Designing a nanobody against a YciI family protein

A tyrosine sits partway along a helix of our target, an aromatic ring in a stretch rich in charged side chains. That helix and the loop beyond it form the binding site on a YciI family protein from Halocynthiibacter, possibly one domain of a longer chain. The binder is a nanobody of 125 residues. All structures and outcomes here are computed rather than measured, so the predicted effects on binding may be mistaken.

Target sequence: MPRFILAYIPGNAPQPSPDEGAAHRKRYESWIKDNGDAILEPANPFGPSQNISTEGSGESKILKGMMGYTLIEAADMDAATAIAKSCPFLEMGTIDVAPLMSM

Starting nanobody: DVQLVESGGGSVQAGGSLRLSCAASGKTHLITALGWFRQAPGKEREGVAAGSTRSGSTYYADSVKGRFTVSLDNAENTVYLQMNSLKPEDTALYYCAAKLLFFGSPLDPDDYAYWGQGTQVTVSS

Here is the predicted structure of the unmutated complex.
Amino acid sequence: MPRFILAYIPGNAPQPSPDEGAAHRKRYESWIKDNGDAILEPANPFGPSQNISTEGSGESKILKGMMGYTLIEAADMDAATAIAKSCPFLEMGTIDVAPLMSM
Amino acid sequence: DVQLVESGGGSVQAGGSLRLSCAASGKTHLITALGWFRQAPGKEREGVAAGSTRSGSTYYADSVKGRFTVSLDNAENTVYLQMNSLKPEDTALYYCAAKLLFFGSPLDPDDYAYWGQGTQVTVSS
Repeated sequence: MPRFILAYIPGNAPQPSPDEGAAHRKRYESWIKDNGDAILEPANPFGPSQNISTEGSGESKILKGMMGYTLIEAADMDAATAIAKSCPFLEMGTIDVAPLMSM
Repeated sequence: DVQLVESGGGSVQAGGSLRLSCAASGKTHLITALGWFRQAPGKEREGVAAGSTRSGSTYYADSVKGRFTVSLDNAENTVYLQMNSLKPEDTALYYCAAKLLFFGSPLDPDDYAYWGQGTQVTVSS
């Protein structure tokens, strides 16, 4: 089954209250449970990132501002997109969905 | 989804030792941490010790530091709790639990999604 990456890009939403944060974590937990058969790697948060070139290390370019990713298995892009559309992370940002190509 | 089975509980004299085991099965690739919680009669359930399945980091309640050791066997999807220098105050029903989110507290029971049925530990004076 094709694999897709869901990359989490935080938006500008205000920081939630402690109660709102706890409720969001419970919705995210439920999303993981509901999609458990499709999820290959449920959460891979990024630490600090860097851009490496022949001139040395610099500020990250593409991964700057990304929080992490989830790896899923889905029949096609429409199925992968449906999983992403149900993700509670959309309350705080956006999700880039990309297939991992089989070669 | 995830099933958790505890074992190793029992009765022991104060100063003694016990080792608890918890085997996880089912969708274990979703687990980010495995933890031990306990509940004594008339008290709220409290975090005892936990380990991250990702980093191997371990966390302990202040009341058990230096006496209890949590360890993970990721190949067996099993978490252990070695309990040394047991006190009567450690008497409780001990639960294994699995966490699905990377975020949240490793010792807060509200951040855990799946629970075992518990194993009794009784420490007599």

Numbering runs sequentially along each chain, without an antibody scheme. The nanobody starts out touching the target with two of its binding loops, CDR1 and CDR3. Each variant is built on the working design, the best so far, and is compared with it.

1. The first variant combines H29S in CDR1 with L101Y in CDR3, and the predicted effect is strongly negative. In the starting design, His29 hydrogen-bonds to the backbone of the target's Ile39 and rests on Leu40, while the binder's Leu101 lies against the target's Arg25 and Tyr28. The variant cannot be placed on the target with confidence. Serine may be too short or tyrosine too bulky, but the pair cannot tell us which replacement is responsible.

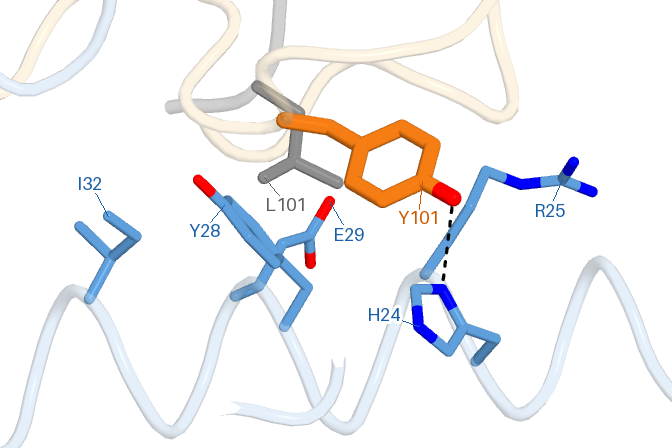
The L101Y replacement beside the target's Arg25, Tyr28 and Glu29, with the old side chain gray, the new one orange and target residues blue. Each close-up shows one of several predicted models, with close polar atoms joined by dashes; some don't hold up in repeat predictions, and the text doesn't count them.

2. H29M, on its own, is expected to hurt badly. Methionine only grazes the target's Ile39, Leu40 and Pro42, and the hydrogen bond is gone. A flexible, nonpolar chain apparently cannot stand in for a ring that both packs and offers a polar nitrogen to the target's backbone.

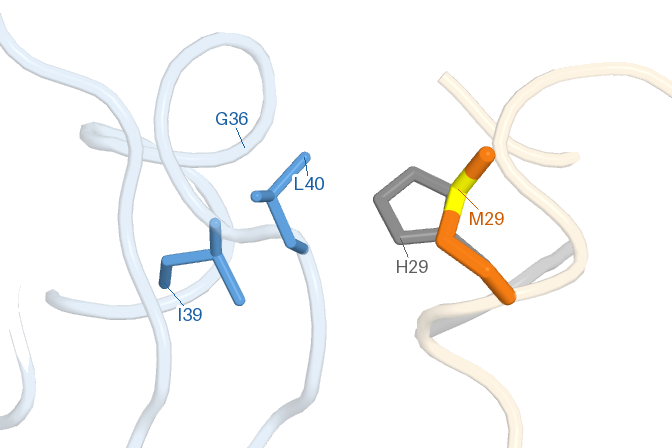
H29M with the target's Gly36, Ile39 and Leu40.

3. Together, L101N and F102A in CDR3 are predicted to be roughly harmless. Asn101 keeps the contact with the target's Tyr28 but lets go of Arg25. Where Phe102 lay on the target's Pro45, alanine just brushes Ala43, and contact with the target's Gly36 passes from the binder's Lys27 to Leu30. This part of CDR3 seems to tolerate smaller side chains, but with no gain, the working design stays as it is.

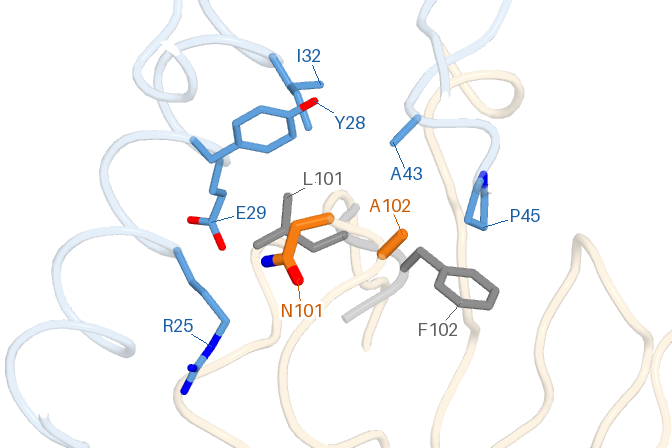
L101N and F102A with target residues including Arg25, Tyr28, Ala43 and Pro45.

4. F102Y is expected to make little difference. Tyrosine keeps the ring against the target's Pro45 and also reaches Ala43 and Asn44. Touching more of the target's loop does not bring a predicted benefit here, and phenylalanine stays.

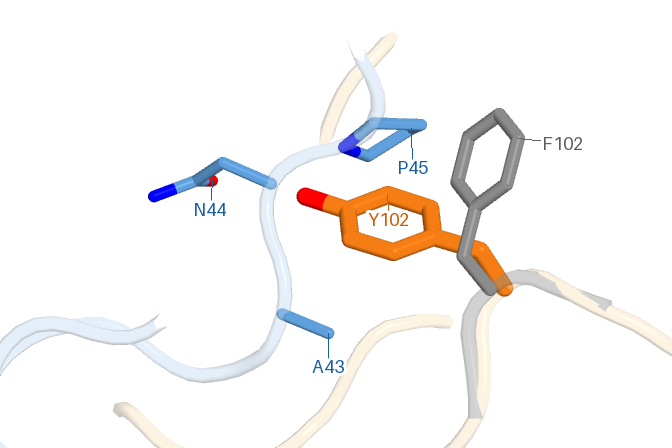
F102Y with the target's Ala43, Asn44 and Pro45.

5. For Y114Q, at the end of CDR3, the predicted effect is negative. Tyr114 packs against the target's Lys33, and glutamine trades that packing for a hydrogen bond to the same lysine. The binder also gains contacts with the target's Gly36 and Glu29, without making up the difference. Lysine has a long hydrocarbon stem beneath its charge, and a flat ring probably suits it better than a small amide.

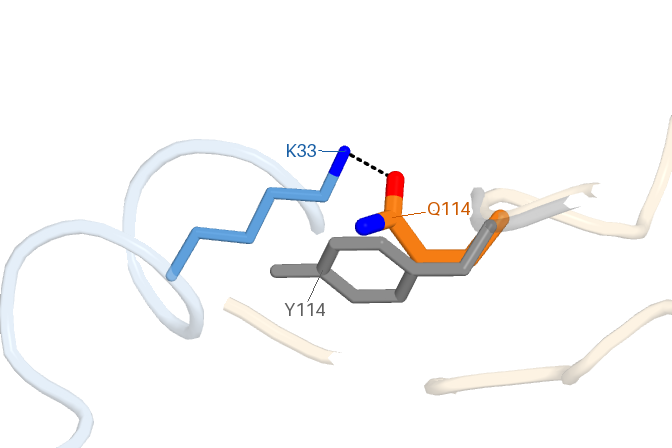
Y114Q beside the target's Lys33.

6. L100E in CDR3 is predicted to be very harmful. Leu100 nestles against the target's Ile32 and Lys33, whereas the glutamate version has no reliable bound position. A nearby lysine might look like a partner for an acid, but the replacement also brings a charge up to a nonpolar isoleucine, with the target's Glu29 close by. Either could be costly.

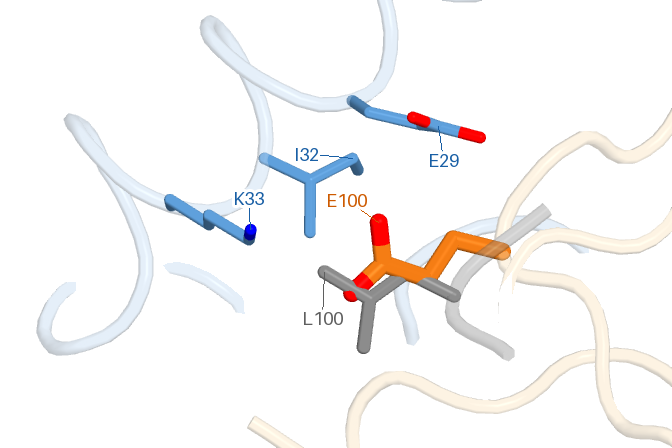
L100E with the target's Glu29, Ile32 and Lys33.

7. K27Y in CDR1 has a large negative predicted effect. Lys27 touches the target's Gly36 and forms a salt bridge, a pairing of opposite charges, with Asp37. Tyrosine still touches Gly36 and even hydrogen-bonds to Asp37. Since the partners are unchanged, the missing positive charge is the likeliest explanation.

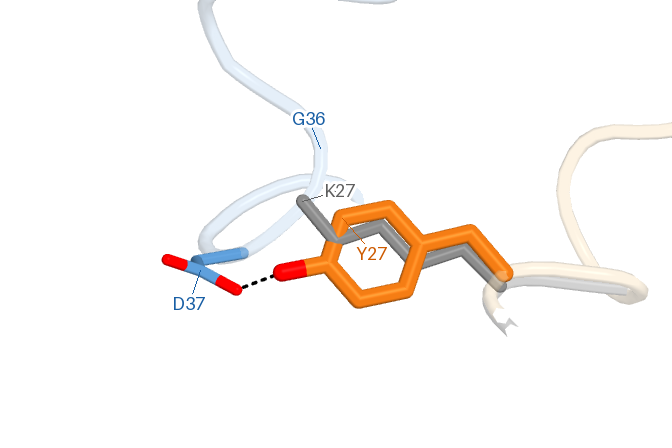
K27Y with the target's Gly36 and Asp37.

8. D110W in CDR3 is expected to help. Asp110 offers only a backbone hydrogen bond to the target's Lys26. Tryptophan preserves it, packs against Ala22 and Lys26, and adds a hydrogen bond to the backbone of Ala22. The gain plausibly comes from a broad ring covering helix surface that the short aspartate left unused. Trp110 joins the working design.

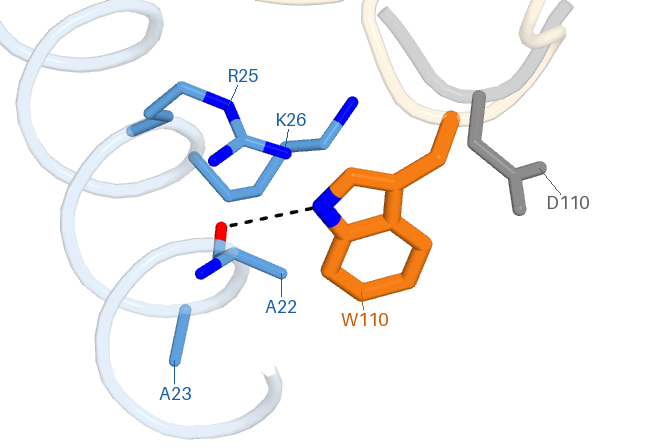
D110W with the target's Ala22, Ala23, Arg25 and Lys26.

9. K27T is predicted to do serious harm. Threonine is short and neutral, and it makes no lasting contact with the target, so the salt bridge to Asp37 disappears. Elsewhere, the binder's Phe103 settles on the target's Tyr28, and the binder's Ala113 loses a backbone hydrogen bond to Lys33. With a large and a small neutral residue both faring poorly at position 27, the case for the charge grows.

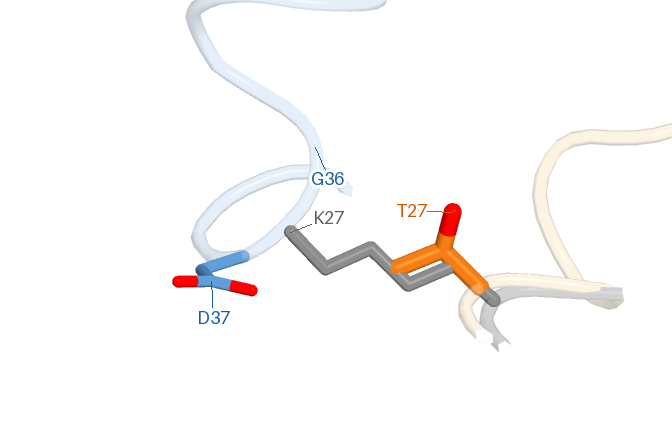
K27T with the target's Gly36 and Asp37.

10. F102Y returns, now alongside Trp110, and its predicted effect is again neutral. The ring extends from the target's Pro45 to Ala43 and Asn44, this time with a hydrogen bond to Asn44. An exposed hydrogen bond may be worth little when water can serve both partners. The replacement is not kept.

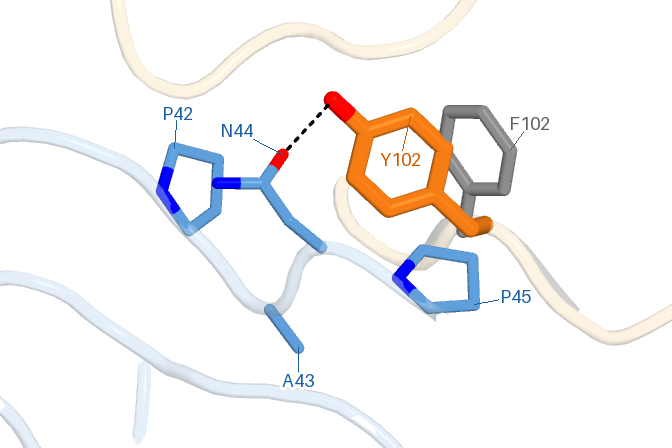
F102Y with the target's loop from Pro42 to Pro45.

11. G104D in CDR3 is expected to hurt. Gly104 has only a glancing contact with the target's Arg25, and aspartate forms no salt bridge or other stable contact in its place. The binder's Arg54 and Leu101 pick up contacts, but Trp110 loses its hydrogen bond to the target's Ala22. Glycine can adopt backbone angles that other residues resist, so the loop's shape may be what suffers.

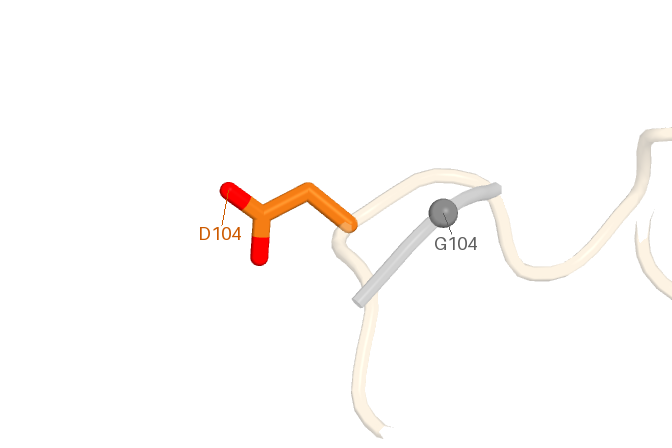
G104D, with the old binder overlaid on the new pose and no target residue near enough to be drawn.

12. With Y114I, the predicted effect is sharply negative. Isoleucine hardly reaches the target's Lys33, which tyrosine covered. The binder's Leu101 gains contact with Glu29, but Ala113 loses its hydrogen bond to Lys33 and Trp110 comes away from Ala22. Neither polar glutamine nor nonpolar isoleucine matches tyrosine, which suggests that the ring's shape and reach matter, perhaps also for seating the rest of CDR3.

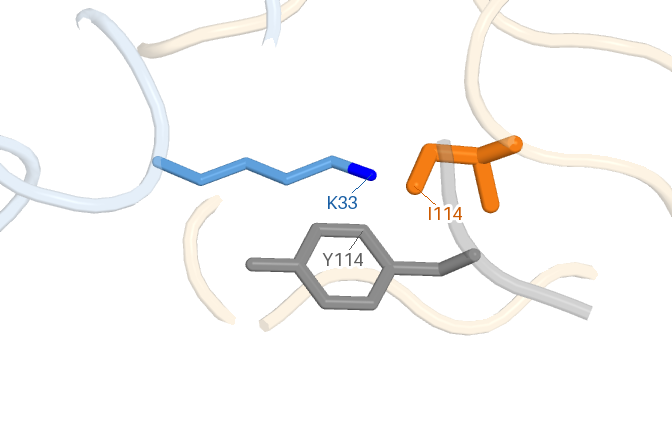
Y114I beside the target's Lys33.

13. S105P in CDR3 is predicted to be helpful. Ser105 has no persistent contact with the target, and proline merely skims Arg25. The clearer changes are nearby, where the binder's Phe103 now packs on the target's Tyr28 and the binder's Asp111 on Arg25. Proline restricts the backbone and may hold the loop in a shape that fits the helix. Pro105 is carried forward.

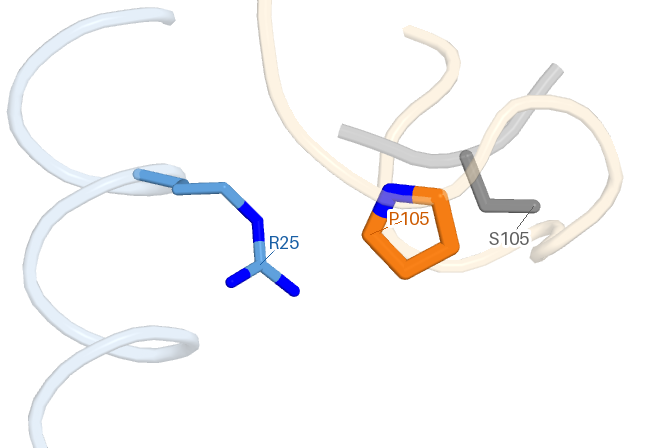
S105P near the target's Arg25.

14. Pairing T32N in CDR1 with F102Y gives a positive predicted effect. Neither threonine nor asparagine at the binder's position 32 stays in contact with the target, and Tyr102 lies on the target's Ala43 and Pro45 just as Phe102 does by this stage. The contacts do not explain the gain. F102Y was neutral earlier, but that was before Pro105, so neither replacement can take the credit alone. Both enter the working design.

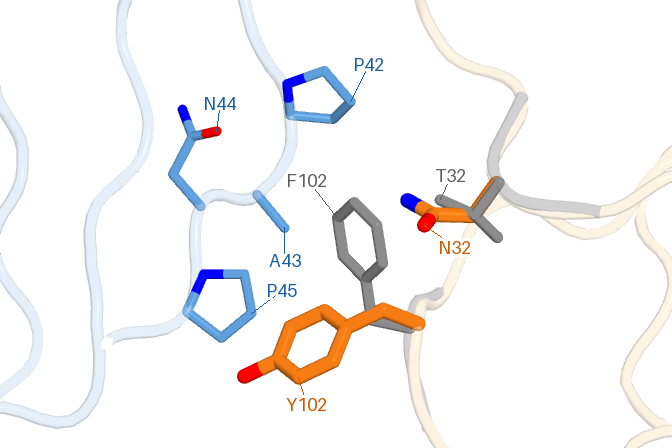
F102Y and T32N with the target's Pro42, Ala43, Asn44 and Pro45.

15. L30E in CDR1 is expected to hurt a great deal. Leu30 sits on a nonpolar patch formed by the target's Ile32, Ile39 and Pro42, and with glutamate there, no dependable model of the complex emerges. Burying a charge on this patch would strip it of water without supplying a partner, which is the probable cause.

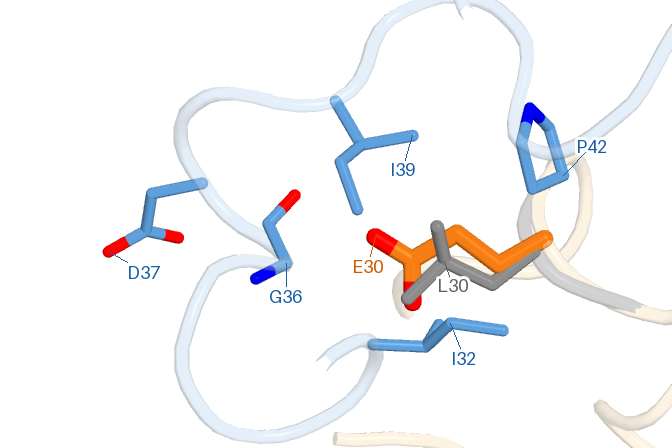
L30E superimposed on the earlier design's pose, with target residues including Ile32, Ile39 and Pro42.

16. L100G is predicted to be highly harmful. Removing the side chain removes its packing against the target's Ile32. The binder's Gly100 and Leu101 make new backbone hydrogen bonds to the target's Glu29, and Leu101 packs on it too, but these do not compensate. Glutamate and glycine both do badly here, so the common factor appears to be the loss of nonpolar bulk over Ile32.

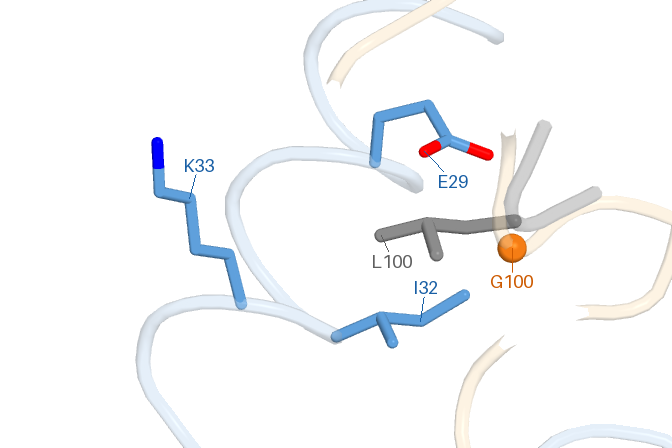
L100G with the target's Glu29, Ile32 and Lys33.

17. G104D is tried again, now next to Pro105, and the predicted effect is strongly negative. Aspartate once more gives up glycine's faint touch on the target's Arg25 and finds no partner. This time the binder's Phe103 also loses its packing on Arg25 and Tyr28. That fits the idea that glycine lets the loop position its neighbors, though the added charge could contribute as well.

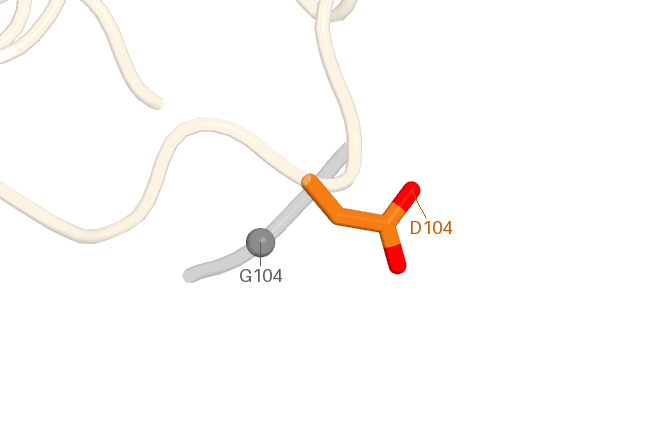
G104D, shown by laying the old binder onto the new pose, with no target residue within drawing range.

The best design overall is variant 14, which carries T32N, F102Y, S105P and D110W. It is predicted to bind far better than the starting nanobody, and its interface is modelled with confidence.

Final nanobody: DVQLVESGGGSVQAGGSLRLSCAASGKTHLINALGWFRQAPGKEREGVAAGSTRSGSTYYADSVKGRFTVSLDNAENTVYLQMNSLKPEDTALYYCAAKLLYFGPPLDPWDYAYWGQGTQVTVSS

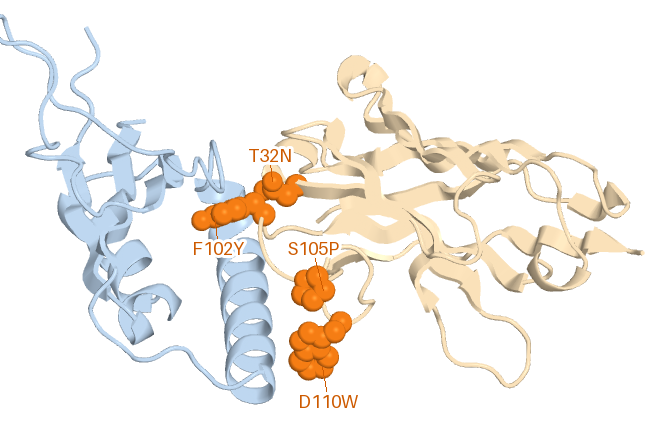
The whole final complex, with the target pale blue, the binder pale orange and side chains that differ from the start as orange spheres.

The predictions favor a binder that covers the nonpolar patch around the target's Ile32 with leucines at positions 30 and 100. Beside that patch, they favor His29 for its hydrogen bond to the target's Ile39 backbone, and a positive side chain at position 27 to pair with the target's Asp37. Along the helix, aromatic rings are preferred: Trp110 over the target's Ala22 and Lys26, and Tyr114 against Lys33. Gly104 and Pro105 seem to shape CDR3 so that Phe103 meets the target's Arg25 and Tyr28, while Asp111 forms a salt bridge with Arg25.

Positions 101 and 102 look more forgiving. The binder's Arg54, in CDR2, hydrogen-bonds to the target's Ala43 and Asn44, though its importance is untested. The changes to avoid, on these predictions, are acids at positions 30, 100 and 104, stripping the side chain from position 100, and giving up the salt bridge at 27 or the ring at 29 or 114, even when a new hydrogen bond comes in exchange.